# Shaping a minibinder against a bacterial antibiotic biosynthesis monooxygenase

A phenylalanine on a helix marks the centre of this site on a bacterial antibiotic biosynthesis monooxygenase. Around it lie a second phenylalanine, small nonpolar residues, lysines and an exposed stretch of strand.

Target sequence: MIYGVVSVRVKAGKLREFLELFKSNAITVRQEKGCIQYIPVVDIDVSLPIQALDKNVVTILETWESLAALRDHFATPHMAAYFKKEKDLIEGVSLKMLQEA

Starting binder: NNISEKEAEEVKKEAEAKIKQIEAMIAELKEMVKNNPKGKRALAYLALRFVNASSYFEYLKKEGPIDYFLDAKGHLSDVIEDLEELKEKLENQ

In silico complex, binder last:
């Protein structure tokens, strides 16, 4: 199992447009062989004093069956088309690719 | 994507050159953003787009229709353009 946590910093005022674009592409991504999870999530206030909430960050939770499945995902034309559309909506990303300890 | 085999071979060579160019640009920019968190996030995104574009190109070389090589080259060119823009922004800070 390969786990991904991708923090997407969205440009001010572009959150709705980004989520619409992401969710539309995510339908196709979830049909990819070996895609187990591909979901956009946002911060939620659960009243912990140490929480740092960021309204302009969408976190993508990804789970892939194998490294091969993840590599195939990166080679897809729908991801190429998606990245071209998303580039004007975001400021940048940070990414962690993870395995169970 | 209606290109000849000869045109596809020329596009493959151009795409391979662009991949090498992008690798060099990312290496340079990694040093430029070393202490710049906003710059690191911007570069990380462009690096992710590069991984996608180069992986798509490598798939097409092995399994894909030759007509799609222009599309793959176009994505690589877009990454170069955006890396140049990022570099310019960093130099003007």
């Amino acid at each position: 199992m390969i786990y991904g946590v991708v923090s997407v910093r969205v440009k001010a005022g572009k959150l709705r447009e980004f989520l619409e674009l992401f969710k539309s592409n995510a339908i196709t991504v979830r049909q990819e062989k070996g895609c187990i999870q591909y979901i956009p999530v946002v911060d939620i206030d659960v009243s912990l004093p140490i929480q740092a909430l960021d309204k302009n960050v969408v976190t993508i939770l990804e789970t892939w069956e194998s490294l091969a499945a993840l590599r195939d995902h990166f080679a897809t034309p729908h991801m190429a088309a998606y990245f071209k559309k998303e580039k004007d909506l975001i400021e940048g990303v940070s990414l962690k690719m993870l395995q169970e300890a | 994507n209606n290109i000849s085999e000869k045109e596809a071979e020329e596009v493959k060579k151009e795409a391979e050159a662009k991949i090498k160019q992008i690798e060099a640009m990312i290496a340079e920019l990694k040093e430029m953003v070393k202490n710049n968190p906003k710059g690191k996030r911007a570069l990380a995104y462009l690096a992710l787009r590069f991984v996608n574009a180069s992986s798509y190109f490598e798939y097409l070389k092995k399994e894909g229709p030759i007509d799609y090589f222009l599309d793959a080259k176009g994505h690589l060119s877009d990454v170069i353009e955006d890396l140049e823009e990022l570099k310019e922004k960093l130099e003007n800070q």

That central residue is the target's F83. The binder lays helix 2 across it, while helix 3 reaches the target's K84 and K87. All structures and binding effects here are computed predictions, not experimental measurements. Each mutant carries replacements in the binder and is compared with the template, the best design so far.

## D82E

On helix 3, D82 forms a salt bridge with the target's K87. Does D82E make the association less stable?

Result: No, predicted stability is about the same, and the template stays. Glutamate keeps the charge and the bridge. Elsewhere, binder N52 gains a hydrogen bond to the target's T76 backbone, while binder Y45 loses some contacts.

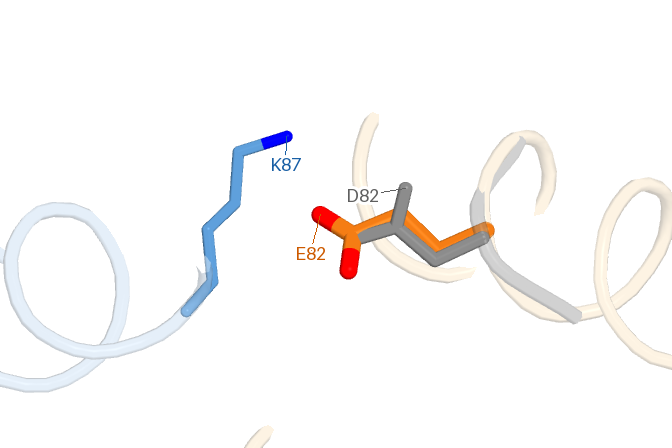
D82E beside target K87, with the old side chain gray, the new one orange and target residues blue. Here and below, any dashes link polar atoms that lie close in one sampled model; the description keeps to bonds found in a majority of the models.

## E85K

E85, also on helix 3, has no steady contact with the target. Is reversing its charge bad news for binding?

Result: No, good news: predicted binding rises, and E85K joins the template. Lysine makes no steady contact either, so the interface contacts do not explain the gain.

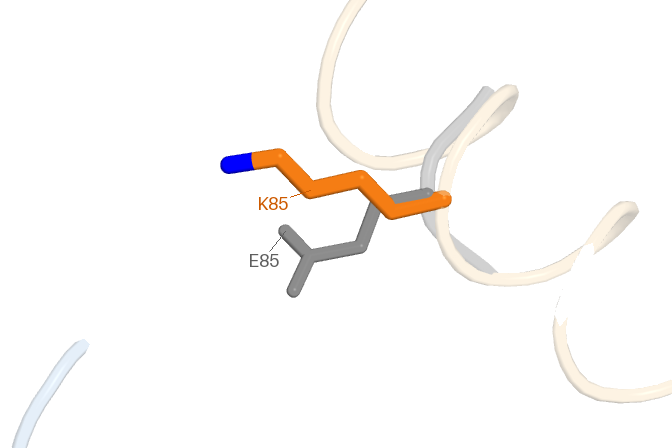
E85K, with no target residue near enough to draw.

## N2I

N2 sits in a loop at the start of the binder, without lasting target contact. Is the N2I mutant a weaker or stronger partner?

Result: Apparently neither, by prediction. Isoleucine also finds nothing to hold, and N2 stays.

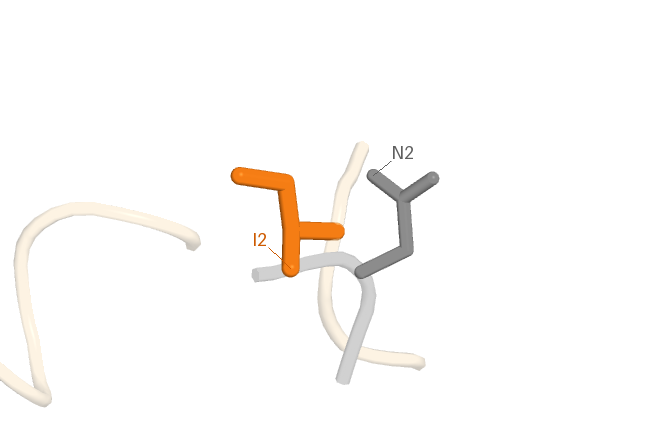
N2I, with no target residue within drawing range.

## Y59R

Y59, on helix 2, only grazes the target's A75. Does Y59R make the association less stable?

Result: No, the modelled association becomes more stable, and Y59R is carried forward. Arginine rests against A75, perhaps because a flexible chain fits this edge of the site more easily than a rigid ring.

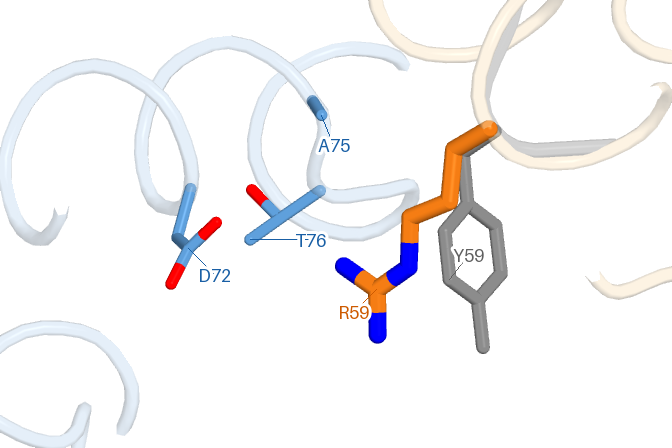
Y59R with target D72, A75 and T76.

## R59Q

R59 now leans on the target's A75. Is a shorter, uncharged glutamine bad news for binding?

Result: No, the prediction is neutral, and R59 stays. Glutamine hardly reaches A75, which suggests that neither this contact nor positive charge fully explains arginine's advantage over tyrosine.

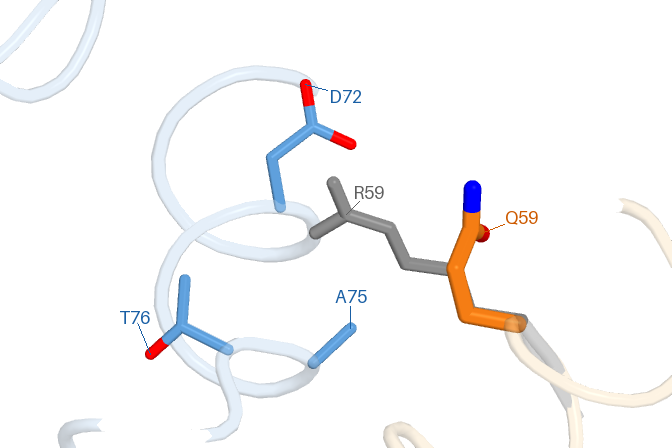
R59Q with target D72, A75 and T76.

## Y45H/Y56M/R59L

On helix 2, Y45 nestles among the target's F83, E86, K87, I90 and V93, hydrogen bonding to E86 and to the F83 and K87 backbones. Binder Y56 and R59 touch target P77 and A75, respectively. Is this mutant a weaker or stronger partner?

Result: Far weaker, the prediction suggests, and the template stands. No reliable bound arrangement emerges. Histidine may be too short to reproduce tyrosine's hydrogen bonds, but its effect cannot be separated from the other replacements.

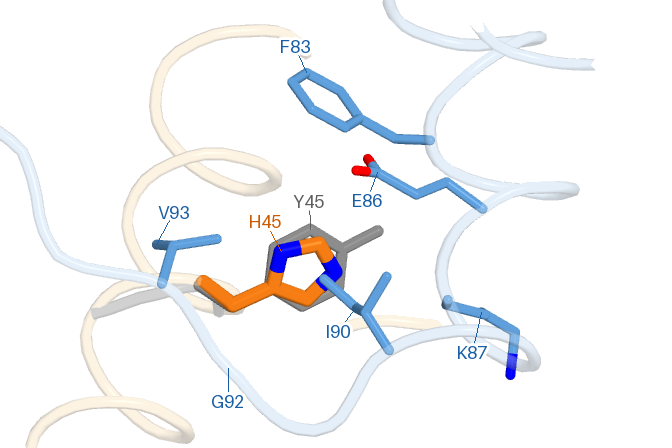
Y45H overlaid on the template's pose, with target F83, E86, K87, I90, G92 and V93.

## R41M/R49F/D78P

On helix 2, R41 lies against the target's G92 and V93, and R49 against its F83 and K87. On helix 3, D78 forms a salt bridge with target K84. Do these replacements make the association less stable?

Result: Yes, far less stable in the prediction, and none is kept. The binder cannot be placed with confidence. Proline removes the acidic group and may disrupt helix 3, though losing either arginine could also matter.

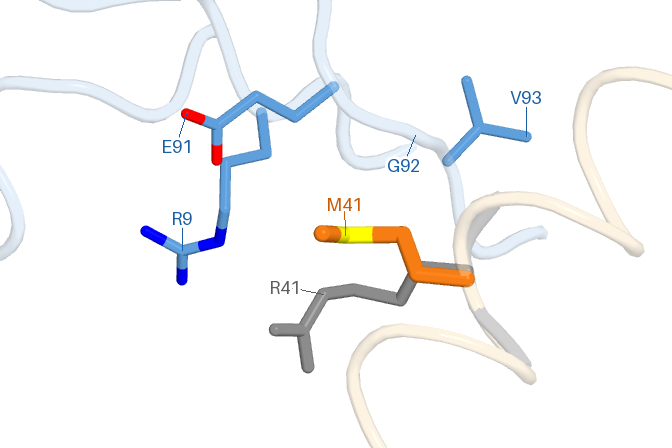
R41M overlaid on the template's pose, with target R9, E91, G92 and V93.

## H75M

H75, on helix 3, touches the target's A80. Is H75M bad news for binding?

Result: No, expected binding hardly changes, and H75 stays. Methionine reaches target A80 and K84, and binder D71 gains a salt bridge to K84. Binder Y45 and N52 lose their hydrogen bonds to the target's F83 and T76 backbones, so gains and losses may cancel.

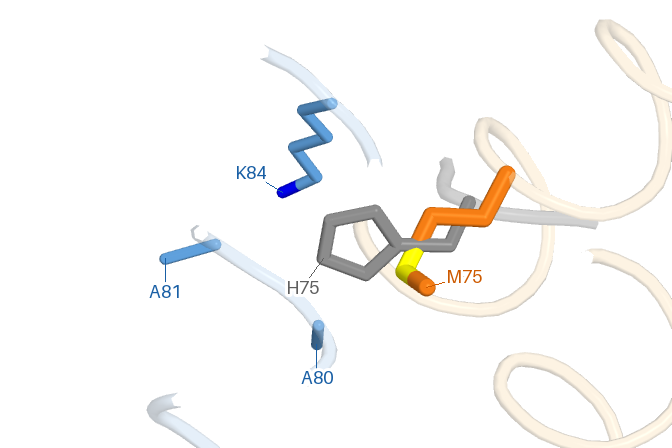
H75M with target A80, A81 and K84.

## K12E/D67N/Y68D

K12 lies on helix 1, and D67 and Y68 on helix 3. None steadily touches the target. Is this mutant a weaker or stronger partner?

Result: Stronger, it appears from the prediction, and all three replacements enter the template. The new residues make no lasting target contact either. The more negative charge or an effect on the binder's own fold might contribute, but no single replacement can be credited.

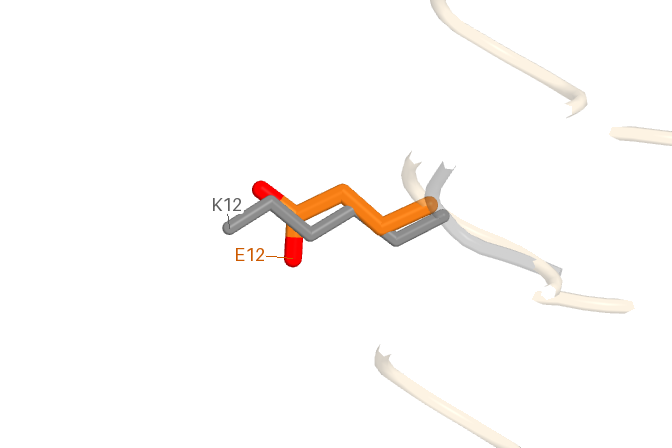
K12E, with no target residue close enough to show.

## R41L

R41 covers the target's G92 and V93, and its backbone hydrogen bonds to that of V93. Its positive charge sits near another, the target's R9. Does R41L make the association less stable?

Result: Yes, predicted stability falls sharply, and R41 stays. Although leucine removes the like charge, the binder has no dependable position on the target. Arginine's long, polar-tipped chain may suit this strand better than a branched, nonpolar one.

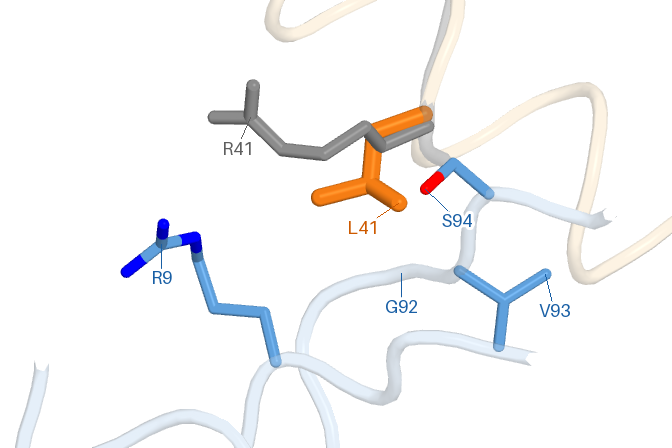
R41L overlaid on the template's pose, with target R9, G92, V93 and S94.

## N52R/Y56W/R59L

N52, on helix 2, hydrogen bonds to the target backbone at F74, T76 and A80 and touches M79, A80 and F83. Binder Y56 covers target P77 and A80, and binder R59 meets A75. Is this combination bad news for binding?

Result: Yes, predicted binding suffers greatly, and the template is unchanged. All three new side chains touch the target, but arginine makes none of asparagine's hydrogen bonds. The salt bridge from binder D82 to target K87 also goes. Arginine may be too large for this niche, though it is not tested alone.

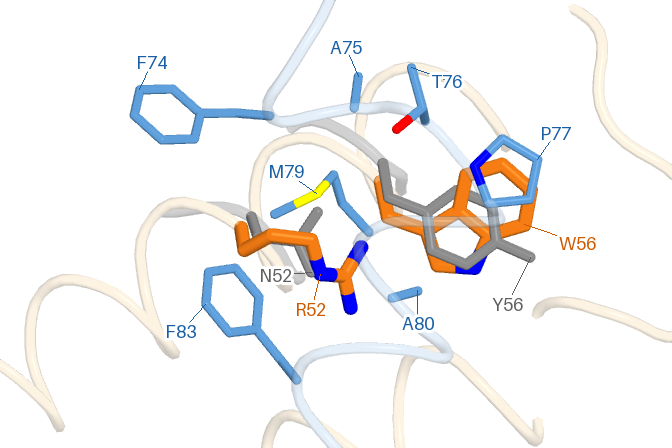
N52R and Y56W with target F74, A75, T76, P77, M79, A80 and F83.

## L48V

L48, on helix 2, sits against the rings of the target's F74 and F83. Is the L48V mutant a weaker or stronger partner?

Result: Apparently neither, as modelled, so L48 remains. The shorter valine loses F74 but keeps F83, which may be enough nonpolar contact here.

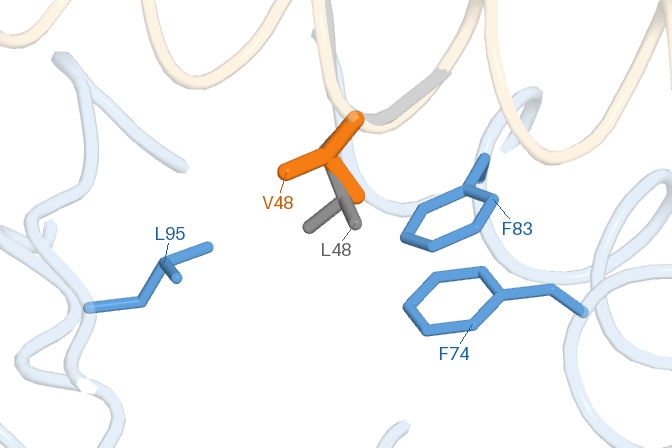
L48V with target F74, F83 and L95.

## Y56I

The ring of Y56 rests on the target's P77 and A80. Does Y56I make the association less stable?

Result: No, computed stability is about the same, and Y56 stays. Isoleucine shifts to target A75 and T76, and some contacts elsewhere drop away, including binder Y45's hydrogen bond to target E86. An aromatic ring seems optional at position 56.

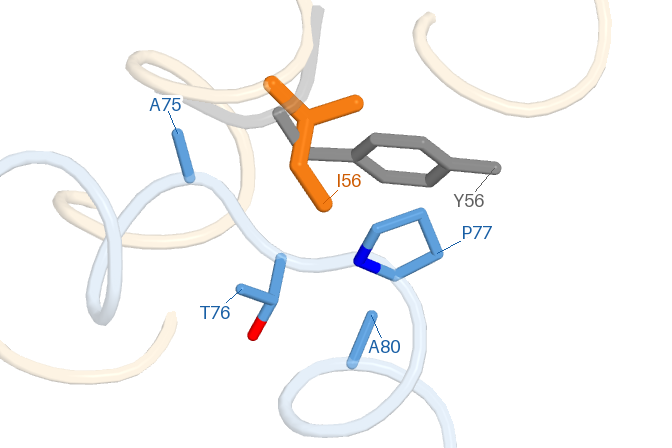
Y56I with target A75, T76, P77 and A80.

## H75I

In this template, H75 touches the target's A80 and K84. Is H75I bad news for binding?

Result: No, it is neutral news for predicted binding, and H75 is retained. Isoleucine keeps only K84. As with methionine, binder D71 gains a salt bridge while Y45 and N52 give up hydrogen bonds, plausibly an even trade.

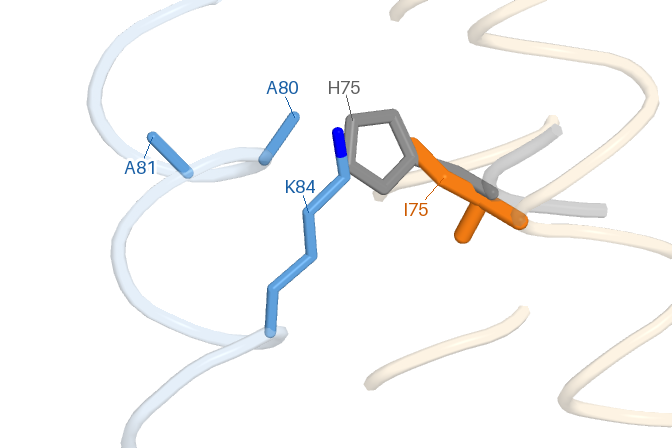
H75I with target A80, A81 and K84.

## N1H/N2I/Y56W

Loop residues N1 and N2 make no steady target contact, while Y56 lies over the target's P77 and A80. Is this mutant a weaker or stronger partner?

Result: Neither, the prediction suggests, and the template holds. Tryptophan keeps tyrosine's contacts and adds target A75, while binder L48 reaches target L95. Since tryptophan is tolerated here, N52R or R59L becomes the likelier cause of the drop with N52R/Y56W/R59L.

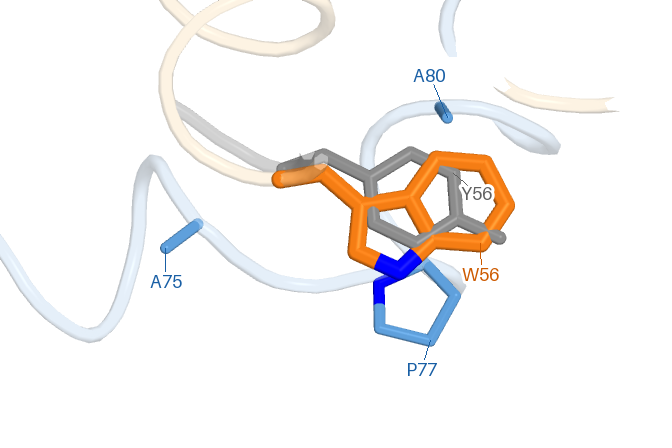
Y56W with target A75, P77 and A80.

## A44L/L48P/N52D

Along helix 2, A44 touches the target's V93, L48 meets its F74 and F83, and N52 hydrogen bonds to its backbone. Do these replacements make the association less stable?

Result: Yes, the modelled association is much less stable, with no trustworthy placement, and the mutant is dropped. Each replacement is suspect: leucine may crowd V93, proline tends to break helices, and aspartate lacks the amide that donates hydrogen bonds to backbone carbonyls.

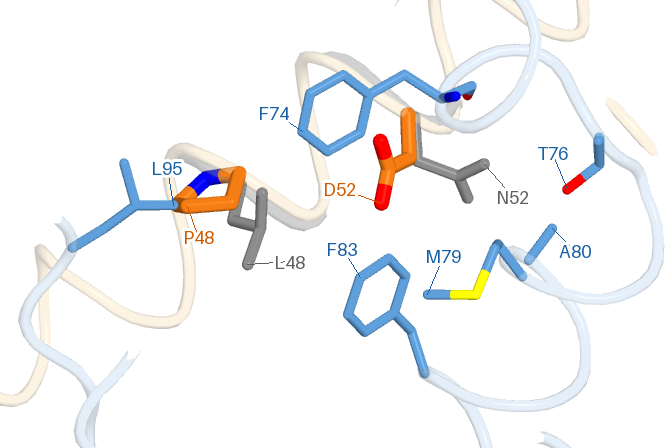
N52D and L48P overlaid on the template's pose, with target F74, T76, M79, A80, F83 and L95.

## Y56D

Y56 presents a broad face to the target's P77 and A80. Is a small, acidic aspartate bad news for binding?

Result: Yes, predicted binding suffers badly, and Y56 stays. The bound arrangement becomes uncertain. With isoleucine and tryptophan both tolerated, this nonpolar patch probably needs hydrophobic cover, which a short, charged side chain cannot give.

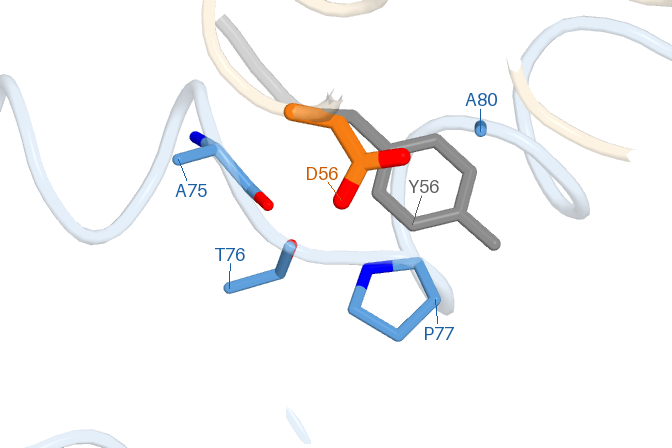
Y56D overlaid on the template's pose, with target A75, T76, P77 and A80.

## R41K/A42N/R59H

R41 lies along the target's G92 and V93, and its neighbour A42 just brushes target E91 and G92. Farther along helix 2, R59 meets target A75. Is this mutant a weaker or stronger partner?

Result: Much weaker, it appears from the prediction, so nothing is carried forward. Lysine keeps R41's contacts, including the backbone hydrogen bond, asparagine still only brushes the strand, and histidine scarcely reaches A75. These small differences do not explain so large a drop.

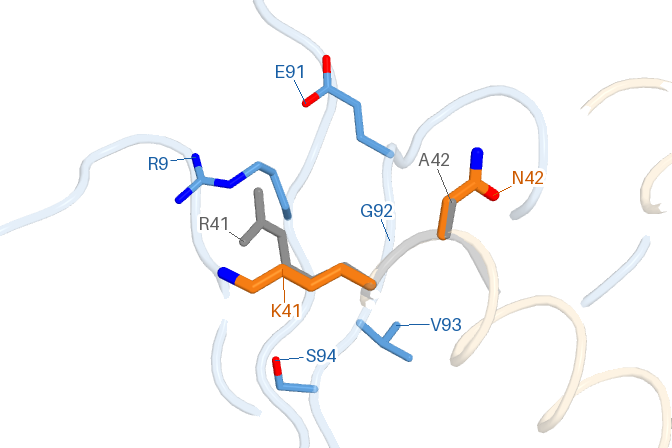
R41K and A42N with target R9, E91, G92, V93 and S94.

## N52L

N52 hydrogen bonds to the target's F74, T76 and A80 backbones, with nonpolar M79 and F83 alongside. Does a similarly sized leucine make the association less stable?

Result: Yes, the association is predicted to be less stable, and N52 stays. Leucine touches target F74, M79 and F83, but its side chain cannot hydrogen bond. Binder L48 also loses target F74, and binder Y45 its bond to the K87 backbone. As with arginine, nonpolar contact seems a poor substitute for asparagine's hydrogen bonds.

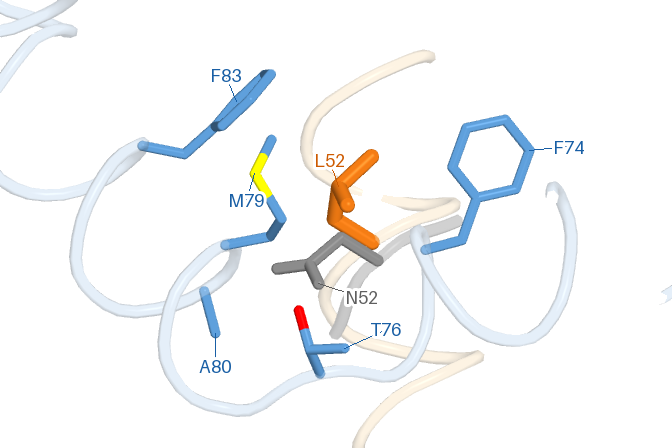
N52L with target F74, T76, M79, A80 and F83.

## The design with K12E/Y59R/D67N/Y68D/E85K

The best design overall carries these five replacements. It is predicted to bind far better than the starting binder, with a confidently modelled interface. Of its new residues, only R59 steadily touches the target.

Final binder: NNISEKEAEEVEKEAEAKIKQIEAMIAELKEMVKNNPKGKRALAYLALRFVNASSYFERLKKEGPINDFLDAKGHLSDVIEDLEKLKEKLENQ

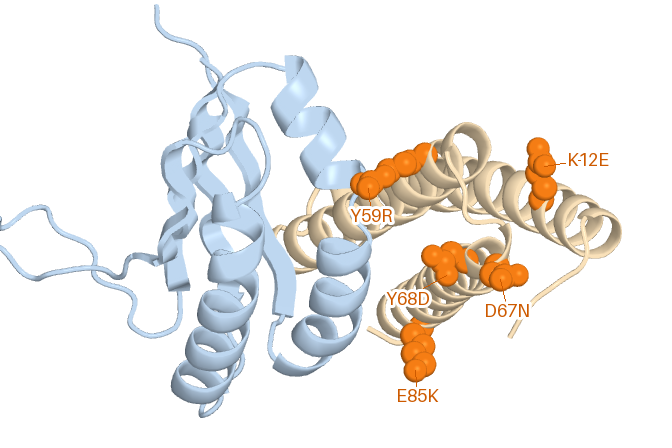
The whole final complex, with the target pale blue, the binder pale orange and side chains that differ from the start as orange spheres.

## What this target wants from a binder

The predictions favor a helix that covers the target's F74 and F83 while hydrogen bonding to the nearby backbone. On the binder, that means asparagine at 52, arginine at 41 beside the strand, and probably tyrosine at 45, whose contacts are extensive but which is never replaced alone. Nonpolar surface suits position 48, as leucine or valine, and position 56, as tyrosine, isoleucine or tryptophan.

The rim allows more freedom. Arginine or glutamine serves at binder position 59, histidine, methionine or isoleucine at 75, and either acidic residue at 82, opposite the target's K87. Replacements outside the contact surface can also improve predicted binding.

The predictions argue against leucine at 41 or 52 and aspartate at 56. Proline within the contacting helices also looks best avoided, though that evidence comes only from combined replacements.